A protein surface that mixes exposed nonpolar side chains with charged ones poses a double problem: a binder must cover the former without stranding the latter away from water or a polar partner. The site considered here, on an HD/PDEase domain-containing protein from Dikarya, was of this kind.

Target sequence: MCPTPPAQLPSPTTTTSPTQASKSHVPCTPISTAAFEHAAALLAPAILNHSMRVYLYASALATHTSSIYSSNSAQHDLLFTACLFHDLGTCSAHDSGTQRFEVEGANAAVEFLRRYDAVSEAERHAVWTAIACHTSPHIAEGIGELARLVRVGVVVDFGRGEGVAGREVLEGLREGLEREFGREGIEKVLGDAVVRQAAARPEKAPMVSWPGVLYRAWREEPEWEGVNKMF

Starting minibinder: SRSRARLERVRRRLEGMGPRERRRYLRRQFRSALRELREAMRSLSAAKEEGDEERVDEMYRRVFDLVFDILEIYDMQQEERARS

Folding the sequences together gives this model.
Amino acid sequence: MCPTPPAQLPSPTTTTSPTQASKSHVPCTPISTAAFEHAAALLAPAILNHSMRVYLYASALATHTSSIYSSNSAQHDLLFTACLFHDLGTCSAHDSGTQRFEVEGANAAVEFLRRYDAVSEAERHAVWTAIACHTSPHIAEGIGELARLVRVGVVVDFGRGEGVAGREVLEGLREGLEREFGREGIEKVLGDAVVRQAAARPEKAPMVSWPGVLYRAWREEPEWEGVNKMF
Amino acid sequence: SRSRARLERVRRRLEGMGPRERRRYLRRQFRSALRELREAMRSLSAAKEEGDEERVDEMYRRVFDLVFDILEIYDMQQEERARS
């Protein structure tokens, strides 16, 4: 478990499993270890990889800006948890919830963190806010530092974030992060999960929202028999 | 990516416009992005039917870019209304 010291990089002839490589980046604390195990048990591999890349982008930005989310171990656990849970609402375990996936993931993160007495209500609320807002432009960037870190990690992982302070540092990480944590068709995997949930429960895709725009575009797609005759 | 460049272009264009022109321009950009998203969804459906996995991946990435664009443009519209 967590107490195992990080191993040296494996030799070219020794291949570490993807799960083992992922764990080498997990903070060696009870909260982050449990958060990773929880996310790894529920998330599709592409979404877990995406979440790890988001964490590593957000962590690099936090370090670059001397954020308490980099320099304080307890606050860093909150950053890790927020990143690993930010898409958790898309998994089948949360299909029965009535809220958009951002809120379901935020609720799951708060429920998880309530298991730890050292995490205050204010800290749980910061995590909730970061996750609930992560698809809301400008709100996420302005509502709090944790939310901003998660948001920037997310948009950078999708090749966006023009004009964000520190983006140059994060862009330099892209090739290495995507090599270690492959994209594995993340746009398809995540997009399909969101659409599947909204098709079953349209209230999860409220009108002007990230899932709402996607779901309504999907609903307007012609049947499989191809292009509408108007072309 | 083509979607990344759109928001930069939109922001530069807005700097040279008065309030009514900015509102009209943003409305046109919003409607254009919605049309492009519908076209991308149709292209995605066609690529899936043909089994063209490379094109499917490309179209999913295009769809994501357009959803990001649409939400940003919507927010710009709301900011512009608040300024007037």
């Amino acid at each position: 478990m967590c107490p195992t010291p990080p191993a040296q990089l494996p030799s070219p002839t020794t291949t570490t499993s993807p799960t083992q490589a992922s764990k080498s980046h997990v903070p060696c604390t009870p909260i982050s270890t449990a958060a990773f195990e929880h996310a790894a048990a529920l998330l599709a591999p592409a979404i877990l990889n995406h979440s790890m890349r988001v964490y590593l982008y957000a962590s690099a930005l936090a370090t670059h800006t001397s954020s308490i989310y980099s320099s304080n171990s307890a606050q860093h656990d909150l950053l890790f948890t927020a990143c690993l849970f930010h898409d958790l609402g898309t998994c089948s375990a949360h299909d029965s919830g009535t809220q958009r996936f951002e809120v379901e993931g935020a609720n799951a993160a708060v429920e998880f963190l309530r298991r730890y007495d050292a995490v205050s209500e204010a800290e749980r609320h910061a995590v909730w806010t970061a996750i609930a807002c992560h698809t809301s432009p400008h709100i996420a960037e302005g509502i709090g530092e944790l939310a901003r870190l998660v948001r920037v990690g997310v948009v950078v992982d999708f090749g966006r974030g023009e004009g964000v302070a520190g983006r140059e540092v994060l862009e330099g990480l892209r090739e290495g992060l995507e090599r270690e944590f492959g994209r594995e068709g993340i746009e398809k995997v995540l997009g399909d999960a969101v659409v599947r949930q909204a098709a079953a429960r349209p209230e999860k895709a409220p009108m002007v929202s990230w899932p709402g725009v996607l779901y309504r575009a999907w609903r307007e797609e012609p049947e499989w028999e191809g292009v509408n005759k108007m072309f | 990516s083509r979607s990344r460049a759109r928001l930069e272009r939109v922001r530069r264009r807005l700097e040279g416009m008065g309030p009514r022109e900015r509102r009209r321009y943003l409305r046109r950009q919003f409607r254009s992005a919605l049309r492009e998203l519908r076209e991308a969804m149709r292209s995605l459906s066609a690529a899936k039917e043909e089994g063209d996995e490379e094109r499917v991946d490309e179209m999913y990435r295009r769809v994501f870019d357009l959803v990001f664009d649409i939400l940003e443009i919507y927010d710009m519209q709301q900011e512009e209304r608040a300024r007037s």

All structures and outcomes were computed, and none was checked by experiment.

The binder had 84 residues, so every higher number below belongs to the target. Its third helix laid F64, V67, F68 and L71 across a patch that included target F158, W210 and V213. Binder Y60 hydrogen-bonded to D192, D65 and D69 formed salt bridges with R160, and E72 and D75 hydrogen-bonded to H138. Each step was made on the template, meaning the best design so far.

The model suggested that L71→M, in the third helix, left affinity about where it was. Leucine had rested on target S209, W210 and V213; methionine kept the first two and exchanged V213 for P137, apparently an even trade of nonpolar contacts. Leucine stayed.

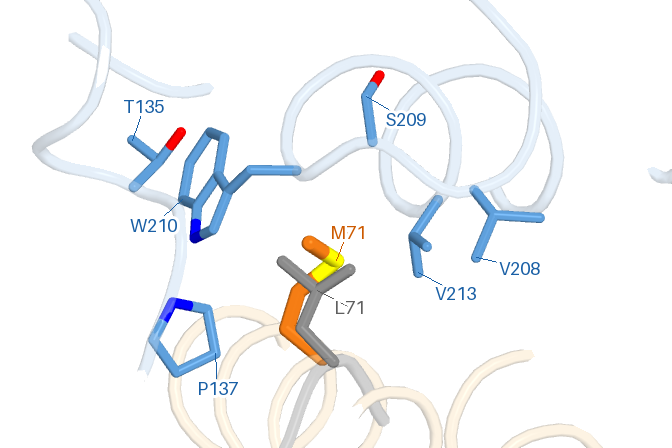
L71→M, with the old side chain gray, the new one orange, and target residues including P137, W210 and V213 blue. Each close-up shows one of several predicted models, with close polar atoms joined by dashes; the discussion ignores those that don't recur across predictions.

With S45→R, in the second helix, interaction with the target was predicted to be favoured, and the variant became the template. Neither serine nor arginine made a persistent contact, so the contacts did not explain the gain. Longer-range attraction to the target's nearby glutamates was one possibility.

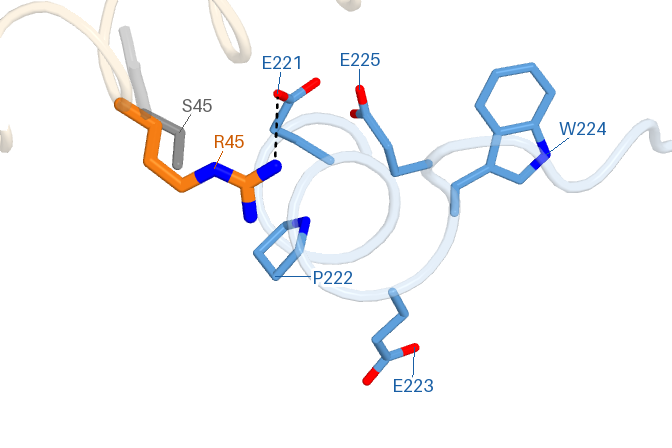
S45→R with target residues E221 through E225.

Following E72→D/D75→E, the target was expected to be bound better than by the template. Both third-helix replacements preserved charge while altering reach. The shorter D72 still touched target P137 and hydrogen-bonded to H138, while the longer E75 lay against both but lacked the former bond to H138. Binder E79 gained a hydrogen bond to H138, Y74 met F231, and R4 met G159. The pair was carried forward, with neither replacement separable as the cause.

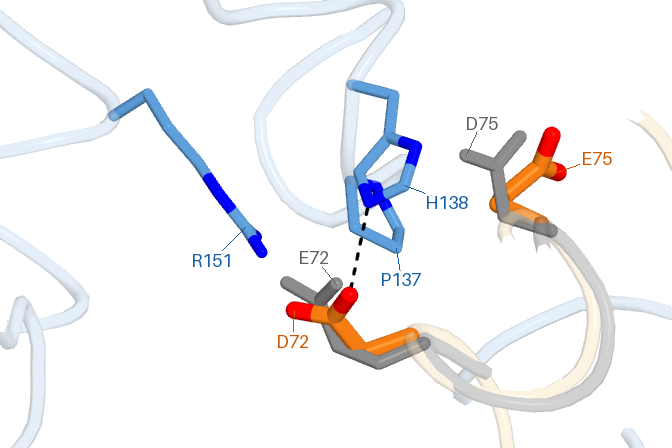
E72→D/D75→E with target P137, H138 and R151.

Given R45→Y/I70→F, the variant was expected to fall short of the template in binding and was set aside. In the current template, R45 formed a salt bridge with target E220 and a hydrogen bond to the W218 backbone. Tyrosine still bonded to W218 but could not supply the charge. On the third helix, F70 kept isoleucine's contact with V213 and added W224. Either the lost ion pair or the added bulk could have been responsible.

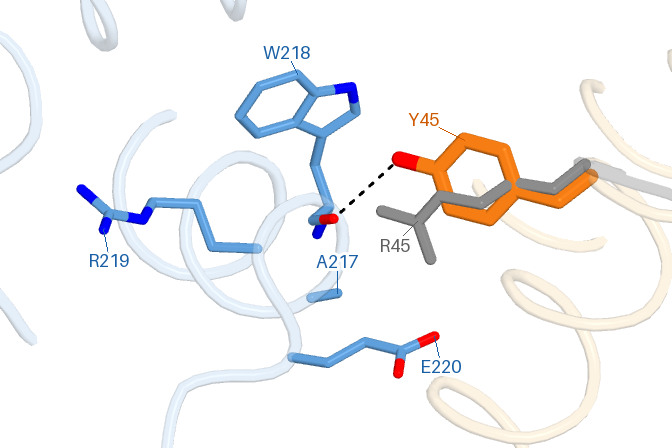
R45→Y with target A217, W218, R219 and E220.

For R38→H, the computed call was no real difference. Arginine had no lasting partner at this second-helix position, whereas histidine settled against target A217 and E220. The added contact brought no evident benefit, and R38 remained.

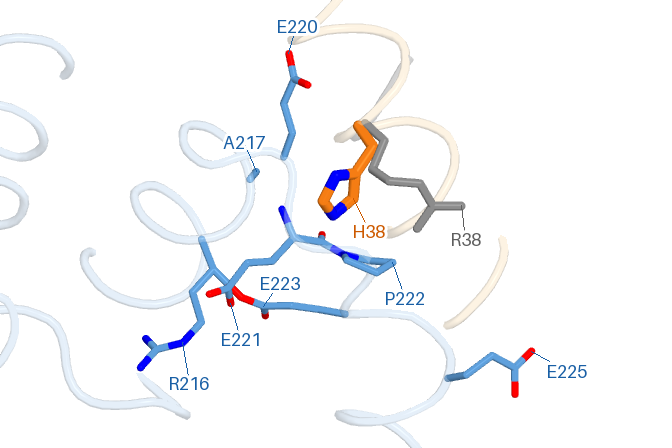
R38→H with target residues including A217 and E220.

The model indicated that L34→Q/L71→M left affinity essentially unchanged. On the second helix, L34 had leaned on target W224 and E225; glutamine instead touched E223 and hydrogen-bonded to W224. M71 lost V213, binder R27 gained a salt bridge with E225, and D72 lost its bond to H138. Gains and losses may have cancelled, and the template stood.

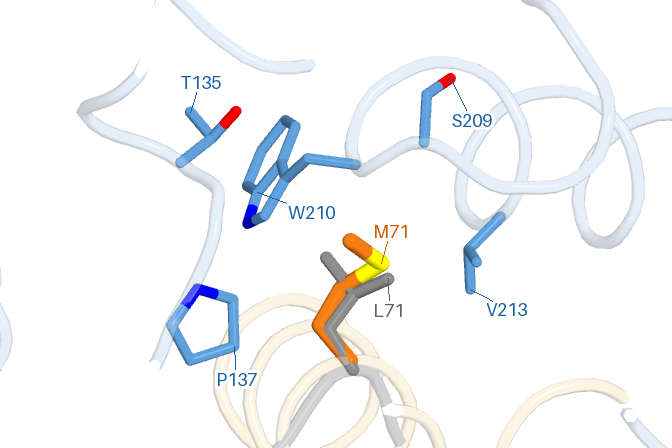
L71→M with target T135, P137, S209, W210 and V213.

Under L34→Q/M76→H, the predicted interaction was largely unaffected. This time Q34 gave up leucine's contacts without finding a stable partner. On the third helix, H76 lay against target H138, which methionine had only grazed. Neither replacement was kept, and the result suggested that the packing of L34 was dispensable.

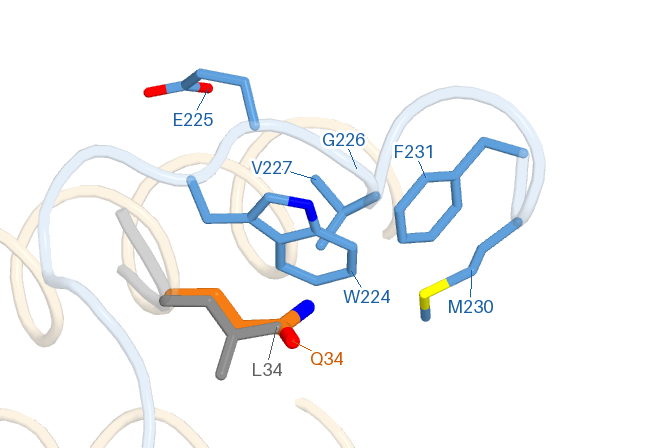
L34→Q with target residues including W224, E225 and F231.

Following F68→L/D72→Y, the target was predicted to be bound far worse than by the template. F68 had covered target F158, R160 and W210, and D72 had engaged P137 and H138. The variant could not be placed reliably on the target, so its contacts were unknown. A smaller side chain on the nonpolar patch and a larger one beside H138 were both plausible causes, and both were discarded.

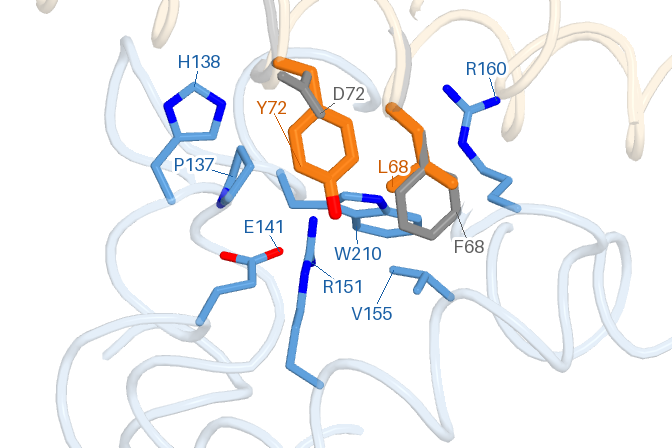
F68→L/D72→Y, laid onto the earlier design's pose, with target residues including P137, H138, R160 and W210.

Given E75→A, the variant was expected to roughly equal the template in binding. Alanine still touched target H138 but no longer reached P137, and the hydrogen bond from binder D72 to H138 disappeared. An acid at position 75 therefore seemed unnecessary in this background, although E75 stayed.

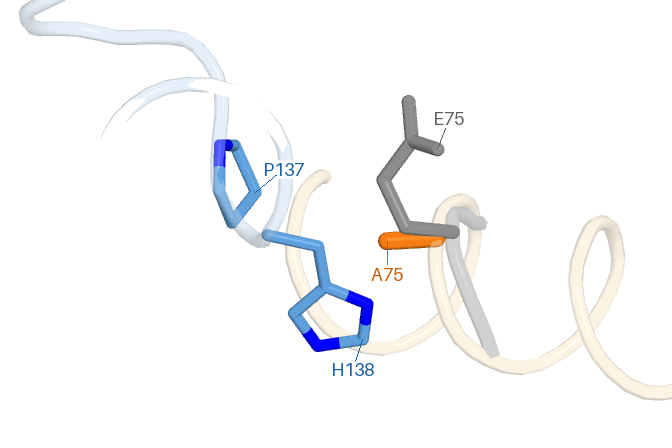
E75→A with target P137 and H138.

For M41→I/F64→L, the prediction was weaker binding, and the template was retained. On the second helix, I41 preserved methionine's contacts with target A217 and W218. L64 held E187 and W210 but lost F158, L190 and G191, which the phenylalanine ring had also spanned. This pointed to poorer filling of the nonpolar patch, though F64→L was not tested alone.

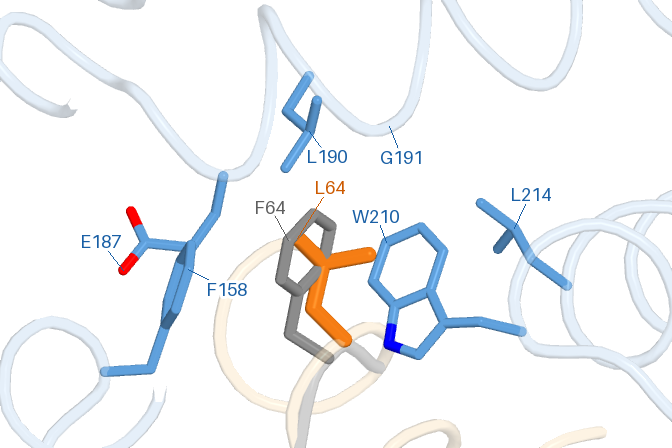
F64→L with target residues including F158, L190, G191 and W210.

The model suggested that L34→Q alone left affinity near its previous level. Glutamine again exchanged leucine's packing for contact with target E223 and hydrogen bonding to W224, while binder R31 and R35 formed salt bridges with E223. Such polar pairings compete with water, which may explain why they yielded so little. L34 was kept.

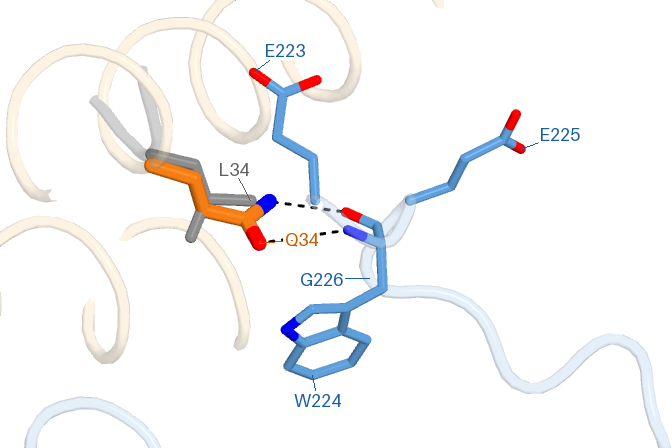
L34→Q with target E223, W224, E225 and G226.

With D72→Y alone, interaction was predicted to be strongly disfavoured. Tyrosine lay against target P137 and H138 and hydrogen-bonded to E141 and R151, but lost aspartate's bond to H138. That bond had vanished harmlessly in earlier steps, so its loss was an unlikely full explanation. More tellingly, binder V67 lost L214 and F68 lost W210, suggesting that the bulky ring disturbed the seating of the helix. The replacement was rejected. It could by itself have accounted for the result of F68→L/D72→Y, leaving the effect of F68→L unresolved.

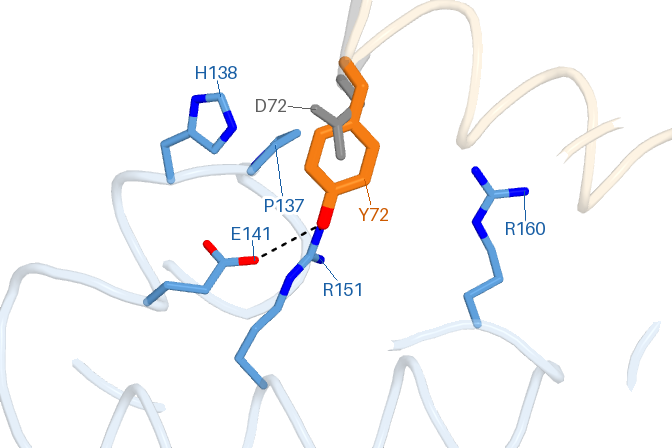
D72→Y with target P137, H138, E141, R151 and R160.

Following L71→M, now made alone on the current template, the target was expected to be bound about as well as before. Methionine retained target P137, S209 and W210 and gave up V213, while binder R31 reached N228. A flexible nonpolar chain again seemed an adequate substitute, but leucine stayed.

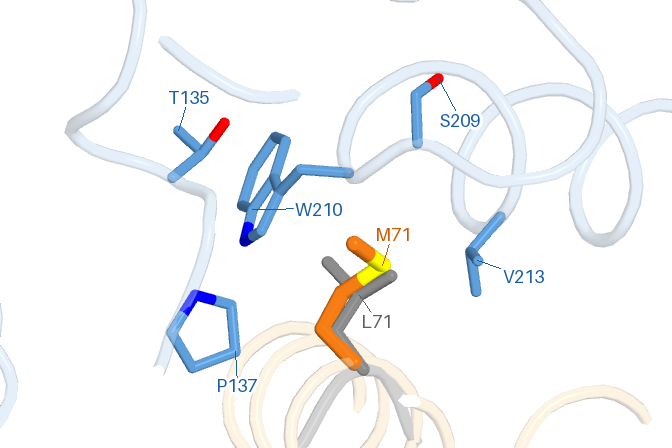
L71→M with target residues including P137, S209, W210 and V213.

Given Y60→F/L71→I, the variant was expected to fall far short of the template in binding and was dropped. Lacking the hydroxyl, F60 lost the hydrogen bond to target D192, although it kept tyrosine's packing and added G191. I71 lost S209, and D72 lost its bond to H138; a new salt bridge from binder K48 to D192 did not compensate. The missing hydroxyl, isoleucine's branching near the backbone, or both may have caused the decline.

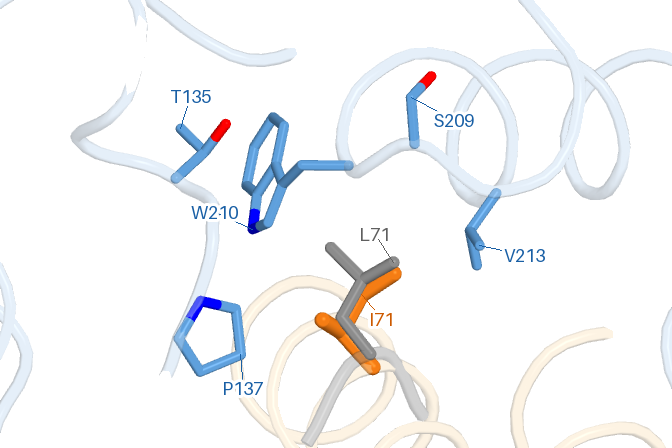
L71→I with target T135, P137, S209, W210 and V213.

For R61→K, the computed call was little difference. Both side chains rested against target E187 from the third helix, and their shared charge and long reach probably made them interchangeable. R61 remained.

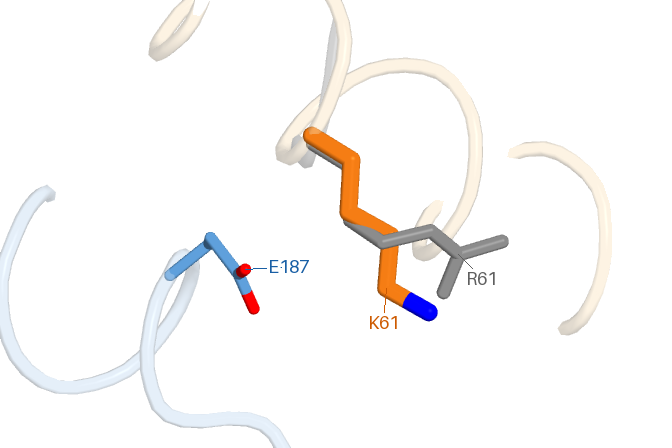
R61→K with target E187.

The best design overall carried S45→R/E72→D/D75→E. It was predicted to bind better than the starting design, with a confidently modelled interface.

Final sequence: SRSRARLERVRRRLEGMGPRERRRYLRRQFRSALRELREAMRSLRAAKEEGDEERVDEMYRRVFDLVFDILDIYEMQQEERARS

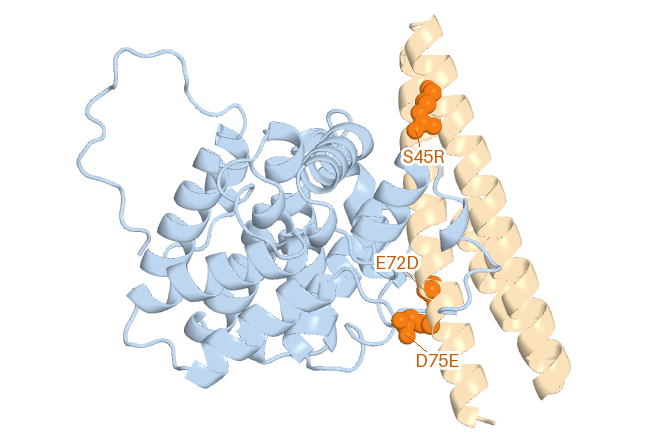
The final complex, with the target pale blue, the binder pale orange, and side chains that differ from the start as orange spheres.

Taken together, the predictions favoured a helix presenting F64, V67, F68 and L71 to the nonpolar patch around target F158, W210 and V213. Around it, the best design placed Y60 against D192, the unvaried acids D65 and D69 against R160, and a short acid at position 72 beside H138, introduced together with E75. Arginine at position 45, eventually paired with target E220, was the only replacement shown to help alone. Binder positions 34, 38, 61, 75 and 76 tolerated the alternatives tried, and position 71 accepted methionine.

The clearest thing to avoid was a bulky tyrosine at position 72. Evidence from paired replacements also argued, less directly, against shrinking F64, removing the charge at 45 while enlarging I70, and removing the Y60 hydroxyl while placing isoleucine at 71. Above all, the predictions appeared to favour undisturbed central packing over extra contacts at the rim.